Tuning a minibinder against a hydrogenase maturation protease

The target is a hydrogenase maturation protease from candidate division MSBL1, or possibly one domain of it: MKGIIGIGNPLKSDDGIGVALLREMEKREFPQQVQTFEVGIASMDLLHILEDLDKAILIDAVHFGGAPGDYCFFTPDNVDSLQESSSPHTADILDVLELSREMGGLPEEIIIMGIEPDDTSFGEGFSKNLEENFPELKKTLYEKIGVFFEF

The starting binder is a 72-residue miniprotein: MEKRRIIRFFLADVRKFDEETLEEILRELDPDDVIEVFLDRETESGRIVKTFRLTPFEFRKLAEYALSRANR

A model of the two together, with the target as the first chain:
Amino acid sequence: MKGIIGIGNPLKSDDGIGVALLREMEKREFPQQVQTFEVGIASMDLLHILEDLDKAILIDAVHFGGAPGDYCFFTPDNVDSLQESSSPHTADILDVLELSREMGGLPEEIIIMGIEPDDTSFGEGFSKNLEENFPELKKTLYEKIGVFFEF
Amino acid sequence: MEKRRIIRFFLADVRKFDEETLEEILRELDPDDVIEVFLDRETESGRIVKTFRLTPFEFRKLAEYALSRANR
Repeated sequence: MKGIIGIGNPLKSDDGIGVALLREMEKREFPQQVQTFEVGIASMDLLHILEDLDKAILIDAVHFGGAPGDYCFFTPDNVDSLQESSSPHTADILDVLELSREMGGLPEEIIIMGIEPDDTSFGEGFSKNLEENFPELKKTLYEKIGVFFEF
Repeated sequence: MEKRRIIRFFLADVRKFDEETLEEILRELDPDDVIEVFLDRETESGRIVKTFRLTPFEFRKLAEYALSRANR
């Protein structure tokens, strides 16, 4: 089973980019069925979502050292981020993926699309950099879905 | 004055809980507790050492997931 997971909070500006991109992909038709999941924060609920998937694409706002609006694709094994931080109030996406792996529920193939945010303050809508790059983000994600899911 | 306990488990022990043990542990948790779950494991590529800091709600979700995996 193939799934796309959009992570983030649409009420916190750029933090909603993963959910927004997911919703754009829900408007598209694919050669095979693709399940979509909206997740407000990276949390233990991801463990249950992931265990039913063979292939998964996660979309999240991530500080990886790029310019705002930049994107990268990475896996749990090849994350090389100098700006990762842990939060005592929630597990971040990488912690959840590590737990999923240790428990034997990690999809056979998994990739994360990280998008560098500019502004994550309370508010709807995206910073100028993300708005300007949104068409490219959509195109890149759509193409990645085809390649990664082998459509 | 806020009381905040830190309760510690190894992940390997969390994976071994049966349903009865898990319910007993969860019954005794306070909402403000901090649960630290330790991963310390040798692999072919080296030693993995990590601490996961969880709320009681997150811990319940993790432990219930572990129980479901063990029962298949």

The site on the target is mostly helical. It combines hydrophobic residues (Met44, Leu47, Leu99, Met103) with acidic ones (Asp45, Glu51, Asp95, Glu98, Glu102), along with His48 and the loop residues Ala42, Gly104 and Gly105. The binder meets it with its first and third helices and its second and third strands.

Nothing here was measured: every structure and every effect on binding is a computed prediction. Each candidate is made from the best design so far, called the parent, and compared with it.

We begin with Y65N, which weakens predicted affinity. In the parent, Tyr65 on the binder's third helix rests against the target's Leu47, His48 and Met103. With asparagine there, the binder can no longer be placed on the target with confidence. A short polar side chain probably cannot cover the surface that the ring does, and the starting design remains the parent.

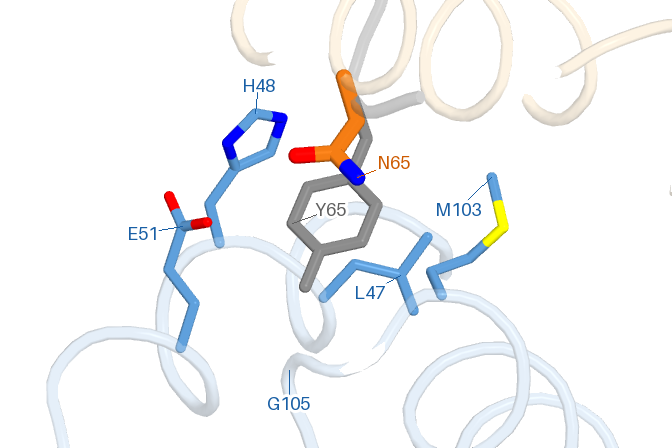
Y65N laid onto the parent's pose near Leu47, His48, Glu51 and Met103, with the old side chain gray, the new one orange and target residues blue. Throughout, dashed lines are the polar contacts of just the one model drawn; the discussion ignores those that don't recur across predictions.

Predicted affinity for the A66G variant stays about the same. Ala66, next along the helix, only grazes the target's Met103, and glycine does likewise. The binder's Arg69 picks up contact with Met103 and Gly104, to no clear benefit. The alanine methyl group seems to add little, and the parent is unchanged.

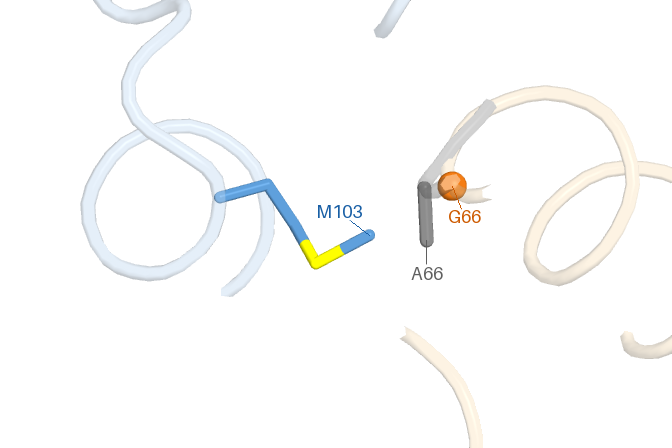
A66G beside the target's Met103.

Y65R in the binder greatly weakens modelled binding. The tyrosine's contacts with Leu47, His48 and Met103 again give way to an uncertain placement. Arginine might look attractive on such an acidic target, but a flexible, charged chain is probably a poor substitute for a flat ring on this partly hydrophobic patch. The mutation is dropped.

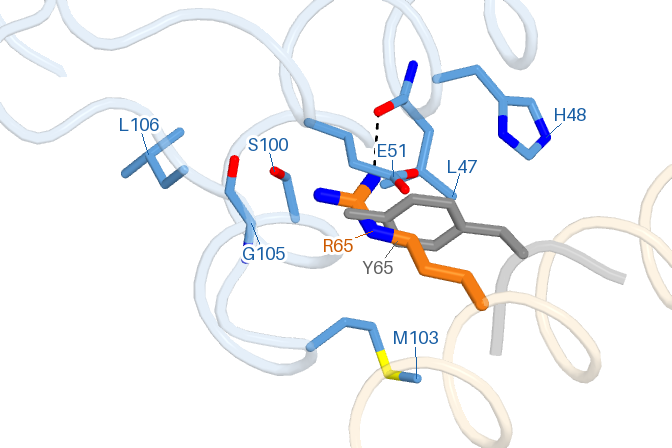
Y65R among target residues including Leu47, His48, Glu51 and Met103.

Under L54M and E58Q together, predicted binding is better. On the binder's third strand, Leu54 hardly reaches the target's Met44, whereas Met54 settles against it. On the third helix, Gln58 keeps the glutamate's contact with Met44 and adds a hydrogen bond to the backbone of Ala42. Its amide can donate to a backbone carbonyl, which a charged carboxylate cannot.

Further away, the binder's Tyr65 gains a hydrogen bond to Glu51, Arg69 meets Met103, and Arg72 leans against Glu51. Neither mutation is tested alone, so the credit belongs to the pair. This candidate becomes the parent.

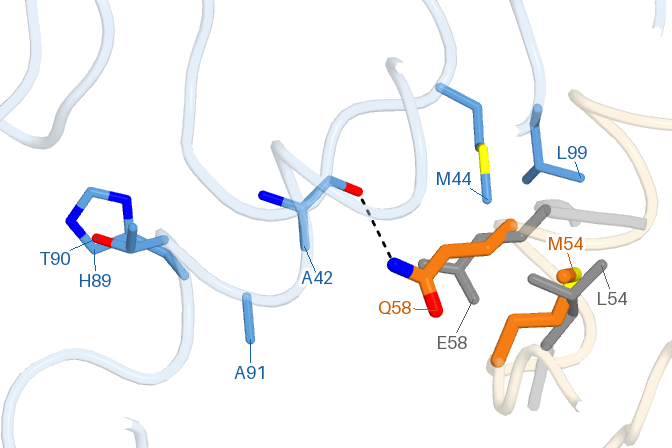
L54M and E58Q, with nearby target residues including Ala42, Met44 and Leu99.

Next come Q58L and R72N, which together lower expected affinity. Leu58 still touches the target's Met44 but cannot hydrogen bond to Ala42. At the binder's C-terminus, Arg72 has a salt bridge to Glu51, while Asn72 makes no lasting contact. The binder's Tyr65 also sits less closely against Glu51. Either lost polar interaction could account for the decline, and neither mutation is kept.

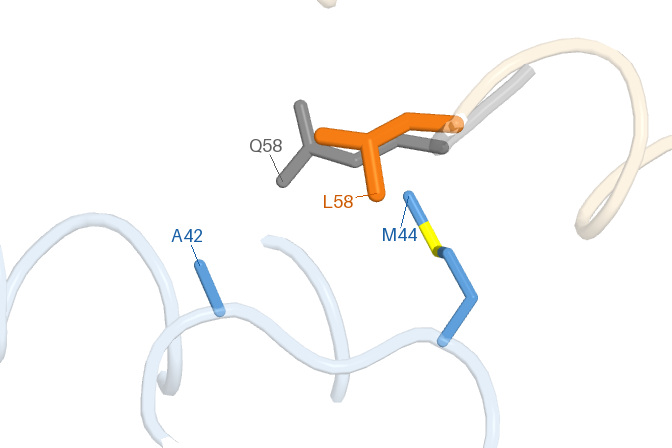
Q58L next to the target's Ala42 and Met44.

For the E2P variant, predicted affinity is essentially unchanged. Position 2 lies in a loop at the binder's N-terminus, where neither glutamate nor proline makes sustained contact with the target. That fits the lack of effect, and the parent keeps Glu2.

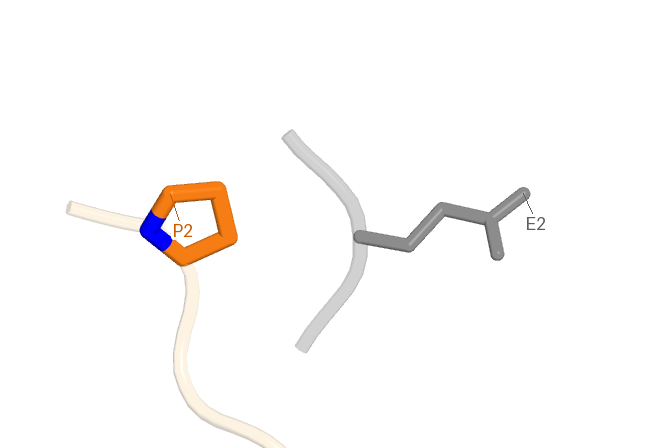
E2P, with the old binder laid onto the new pose and no target residue close enough to draw.

A66W weakens computed binding. Where alanine only brushes the target's Met103, tryptophan presses against it, and the binder's Leu62 gains contact with Met103 too. These added contacts do not explain the loss. Since glycine is tolerated here, one possibility is that the position suits small residues and a bulky ring fits awkwardly. Ala66 stays.

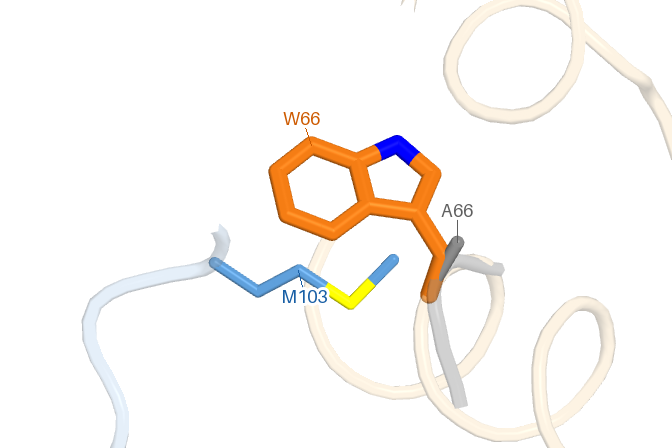
A66W beside the target's Met103.

With S68W, modelled binding is better. Ser68, near the end of the binder's third helix, scarcely reaches the target's His48. Tryptophan lies against both His48 and Glu51, and although the binder's Arg72 loses some close contact with Glu51, their salt bridge survives. The broad indole ring probably covers surface that serine leaves open. The same residue type can thus fare very differently two positions apart on a helix. This candidate is the new parent.

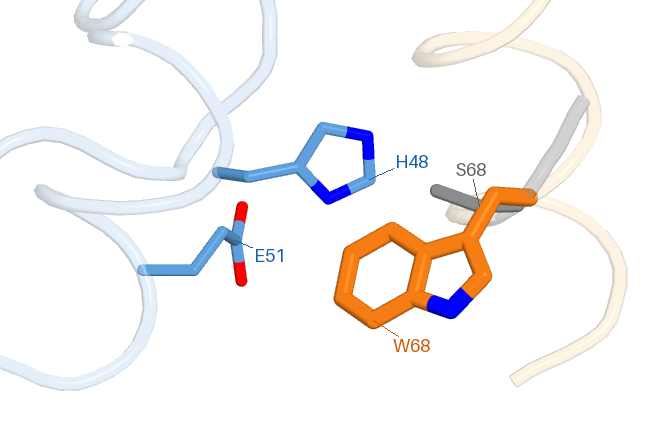
S68W with the target's His48 and Glu51.

The pair R41F and Y65L sharply reduces predicted affinity. In the parent, Arg41 on the second strand forms a salt bridge with the target's Glu102, while Tyr65 covers Leu47, His48 and Met103 and hydrogen bonds to Glu51. The candidate has no reliable placement, so its contacts cannot be read. Phenylalanine lacks the charge and leucine lacks both ring and hydroxyl, but we cannot divide the blame. Both are discarded.

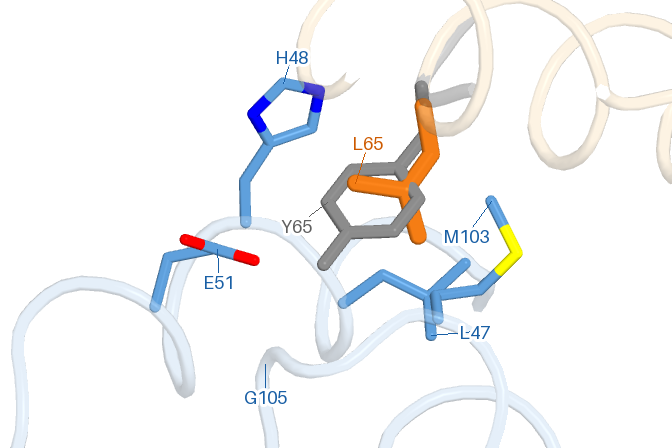
Y65L laid onto the parent's pose, near the target's Leu47, His48, Glu51 and Met103.

Expected affinity for the Y65F variant goes down. Phenylalanine keeps the ring against the target's Leu47, His48 and Met103 and also touches Glu51, but without a hydroxyl it cannot hydrogen bond to that glutamate. Taken with the other substitutions at this position, this suggests that the ring helps seat the binder and the hydroxyl adds a useful polar link. Tyr65 is retained.

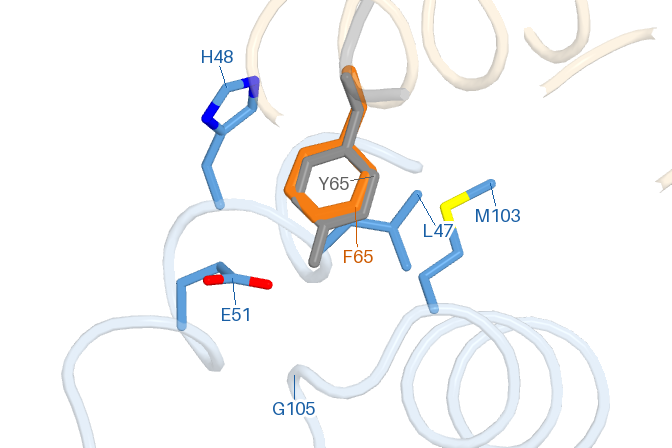
Y65F among the target's Leu47, His48, Glu51, Met103 and Gly105.

K61R and L62M, both on the binder's third helix, leave predicted binding about where it is. Arg61 does what lysine does, lying along the target's Met44 and forming a salt bridge with Asp45. Met62 trades the leucine's contact with Leu99 for Met44, Leu47 and Met103. Both swaps preserve the side chain's general chemistry, which may be why the pair is tolerated. The parent does not change.

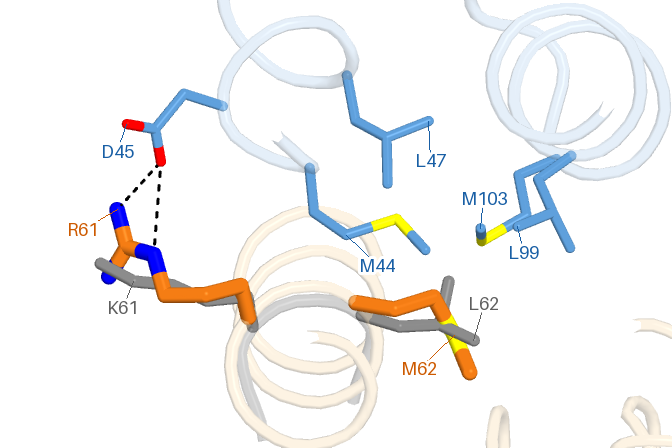
K61R and L62M with the target's Met44, Asp45, Leu47, Leu99 and Met103.

Under R69E, computed binding is worse. The binder's Arg69 ties two parts of the target together, with a salt bridge to Glu51 and hydrogen bonds to the backbone of Met103 and Gly104. Glutamate still touches Met103, but it loses those polar interactions and brings a negative charge close to Glu51. Repulsion and lost bonding probably both contribute, and Arg69 stays.

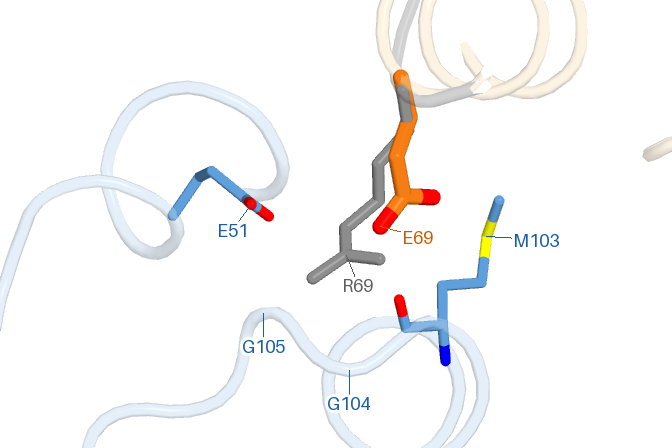
R69E near the target's Glu51, Met103, Gly104 and Gly105.

Combining L39F with L62I causes a large fall in predicted affinity. On the second strand, Phe39 rests against the target's Glu102 as leucine does. Ile62 contacts Met44 in place of Leu99. Elsewhere, the binder's Arg15 and Arg69 lose their packing against Met103, and Met54 comes away from Met44. The bulkier ring or the isoleucine's branch near the backbone may disturb the fit across the interface, but the two are not tested separately. The pair is set aside.

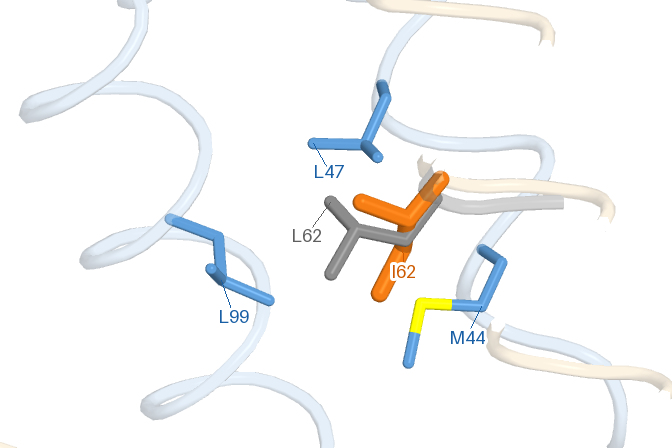
L62I with the target's Met44, Leu47 and Leu99.

Modelled affinity for the K61M variant holds about steady. Methionine gives up the lysine's salt bridge to the target's Asp45, yet lies against both Asp45 and Met44. Lysine, arginine and methionine all offer a long chain to Met44, so reach may matter more here than charge. With no clear gain, the parent keeps Lys61.

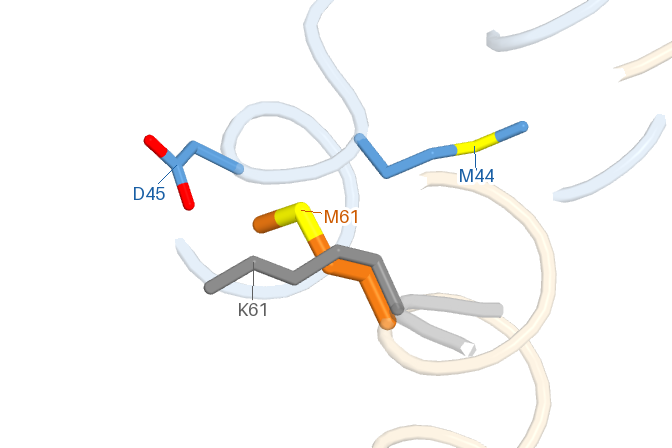
K61M beside the target's Met44 and Asp45.

R41Y and R72A together weaken predicted binding severely. The binder's Arg41 and Arg72 form salt bridges with Glu102 and Glu51 respectively, and neither replacement holds any contact with the target. A new contact between the binder's Leu11 and Met103 does not make up for this. Removing positive charge opposite these glutamates is a likely cause, though each arginine's share is unknown. Both arginines remain.

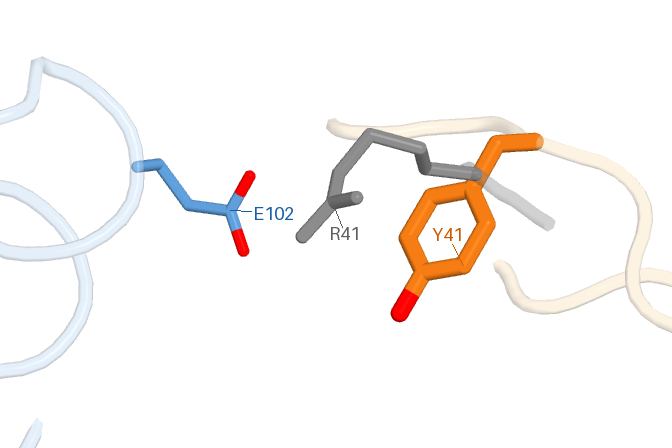
R41Y near the target's Glu102.

With R15Q and P56A, expected binding is better. On the first helix, Gln15 touches the target's Met103 just as arginine does. Position 56, in the third helix, has no lasting target contact as either proline or alanine. The binder's Leu62 gains contact with Met103 while Arg69 loses its packing there. These shifts do not clearly explain the improvement. A neutral residue may suit Met103 better, or alanine may let the helix settle differently, but neither mutation is isolated. Both are carried forward.

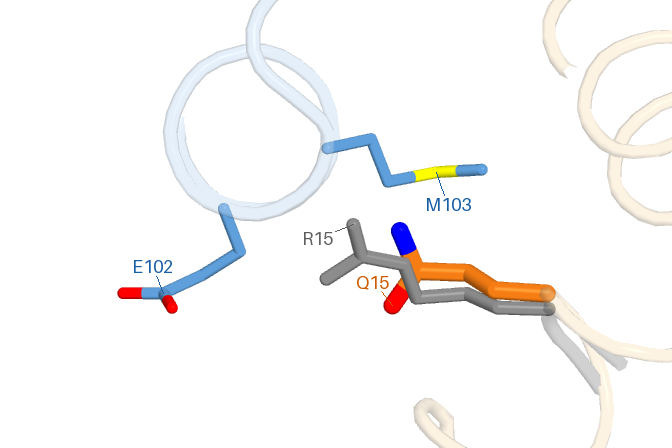
R15Q with the target's Glu102 and Met103.

That candidate is the best design overall. It carries R15Q, L54M, P56A, E58Q and S68W, has a confidently modelled interface, and is predicted to bind far better than the starting design.

Its sequence is: MEKRRIIRFFLADVQKFDEETLEEILRELDPDDVIEVFLDRETESGRIVKTFRMTAFQFRKLAEYALWRANR

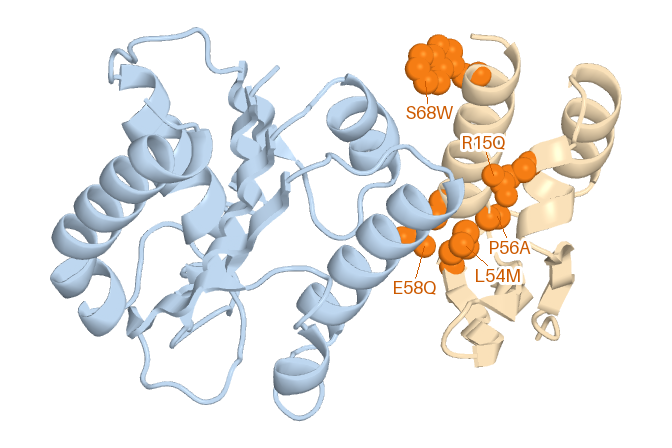
The final complex, with the target pale blue, the binder pale orange and side chains that differ from the start as orange spheres.

For this target, the predictions favor a binder that covers the hydrophobic residues and pairs with the surrounding acids. The clearest preferences lie on the binder's third helix: tyrosine at 65, with its ring over Leu47, His48 and Met103 and its hydroxyl to Glu51; a broad aromatic at 68 against His48 and Glu51; and arginine at 69 to reach Glu51 and the backbone of Met103 and Gly104.

Around the target's Met44, they favor Met54 together with Gln58, which hydrogen bonds to Ala42, and a long side chain at 61 that need not be charged. Arg41 and Arg72 look worth keeping opposite Glu102 and Glu51, and Gln15 with Ala56 is preferred, though all this evidence comes from paired mutations. The binder's Leu11, Lys50 and Phe52 complete the interface around Asp95, Glu98 and Leu99 but are untested.

The changes to avoid, going by the predictions, are replacing Tyr65, putting a negative charge at 69, adding bulk at 66, combining Phe39 with Ile62, and stripping away the arginines that face glutamates. Extra contact alone is no guarantee of better modelled binding, because each side chain has to suit the space and chemistry opposite it.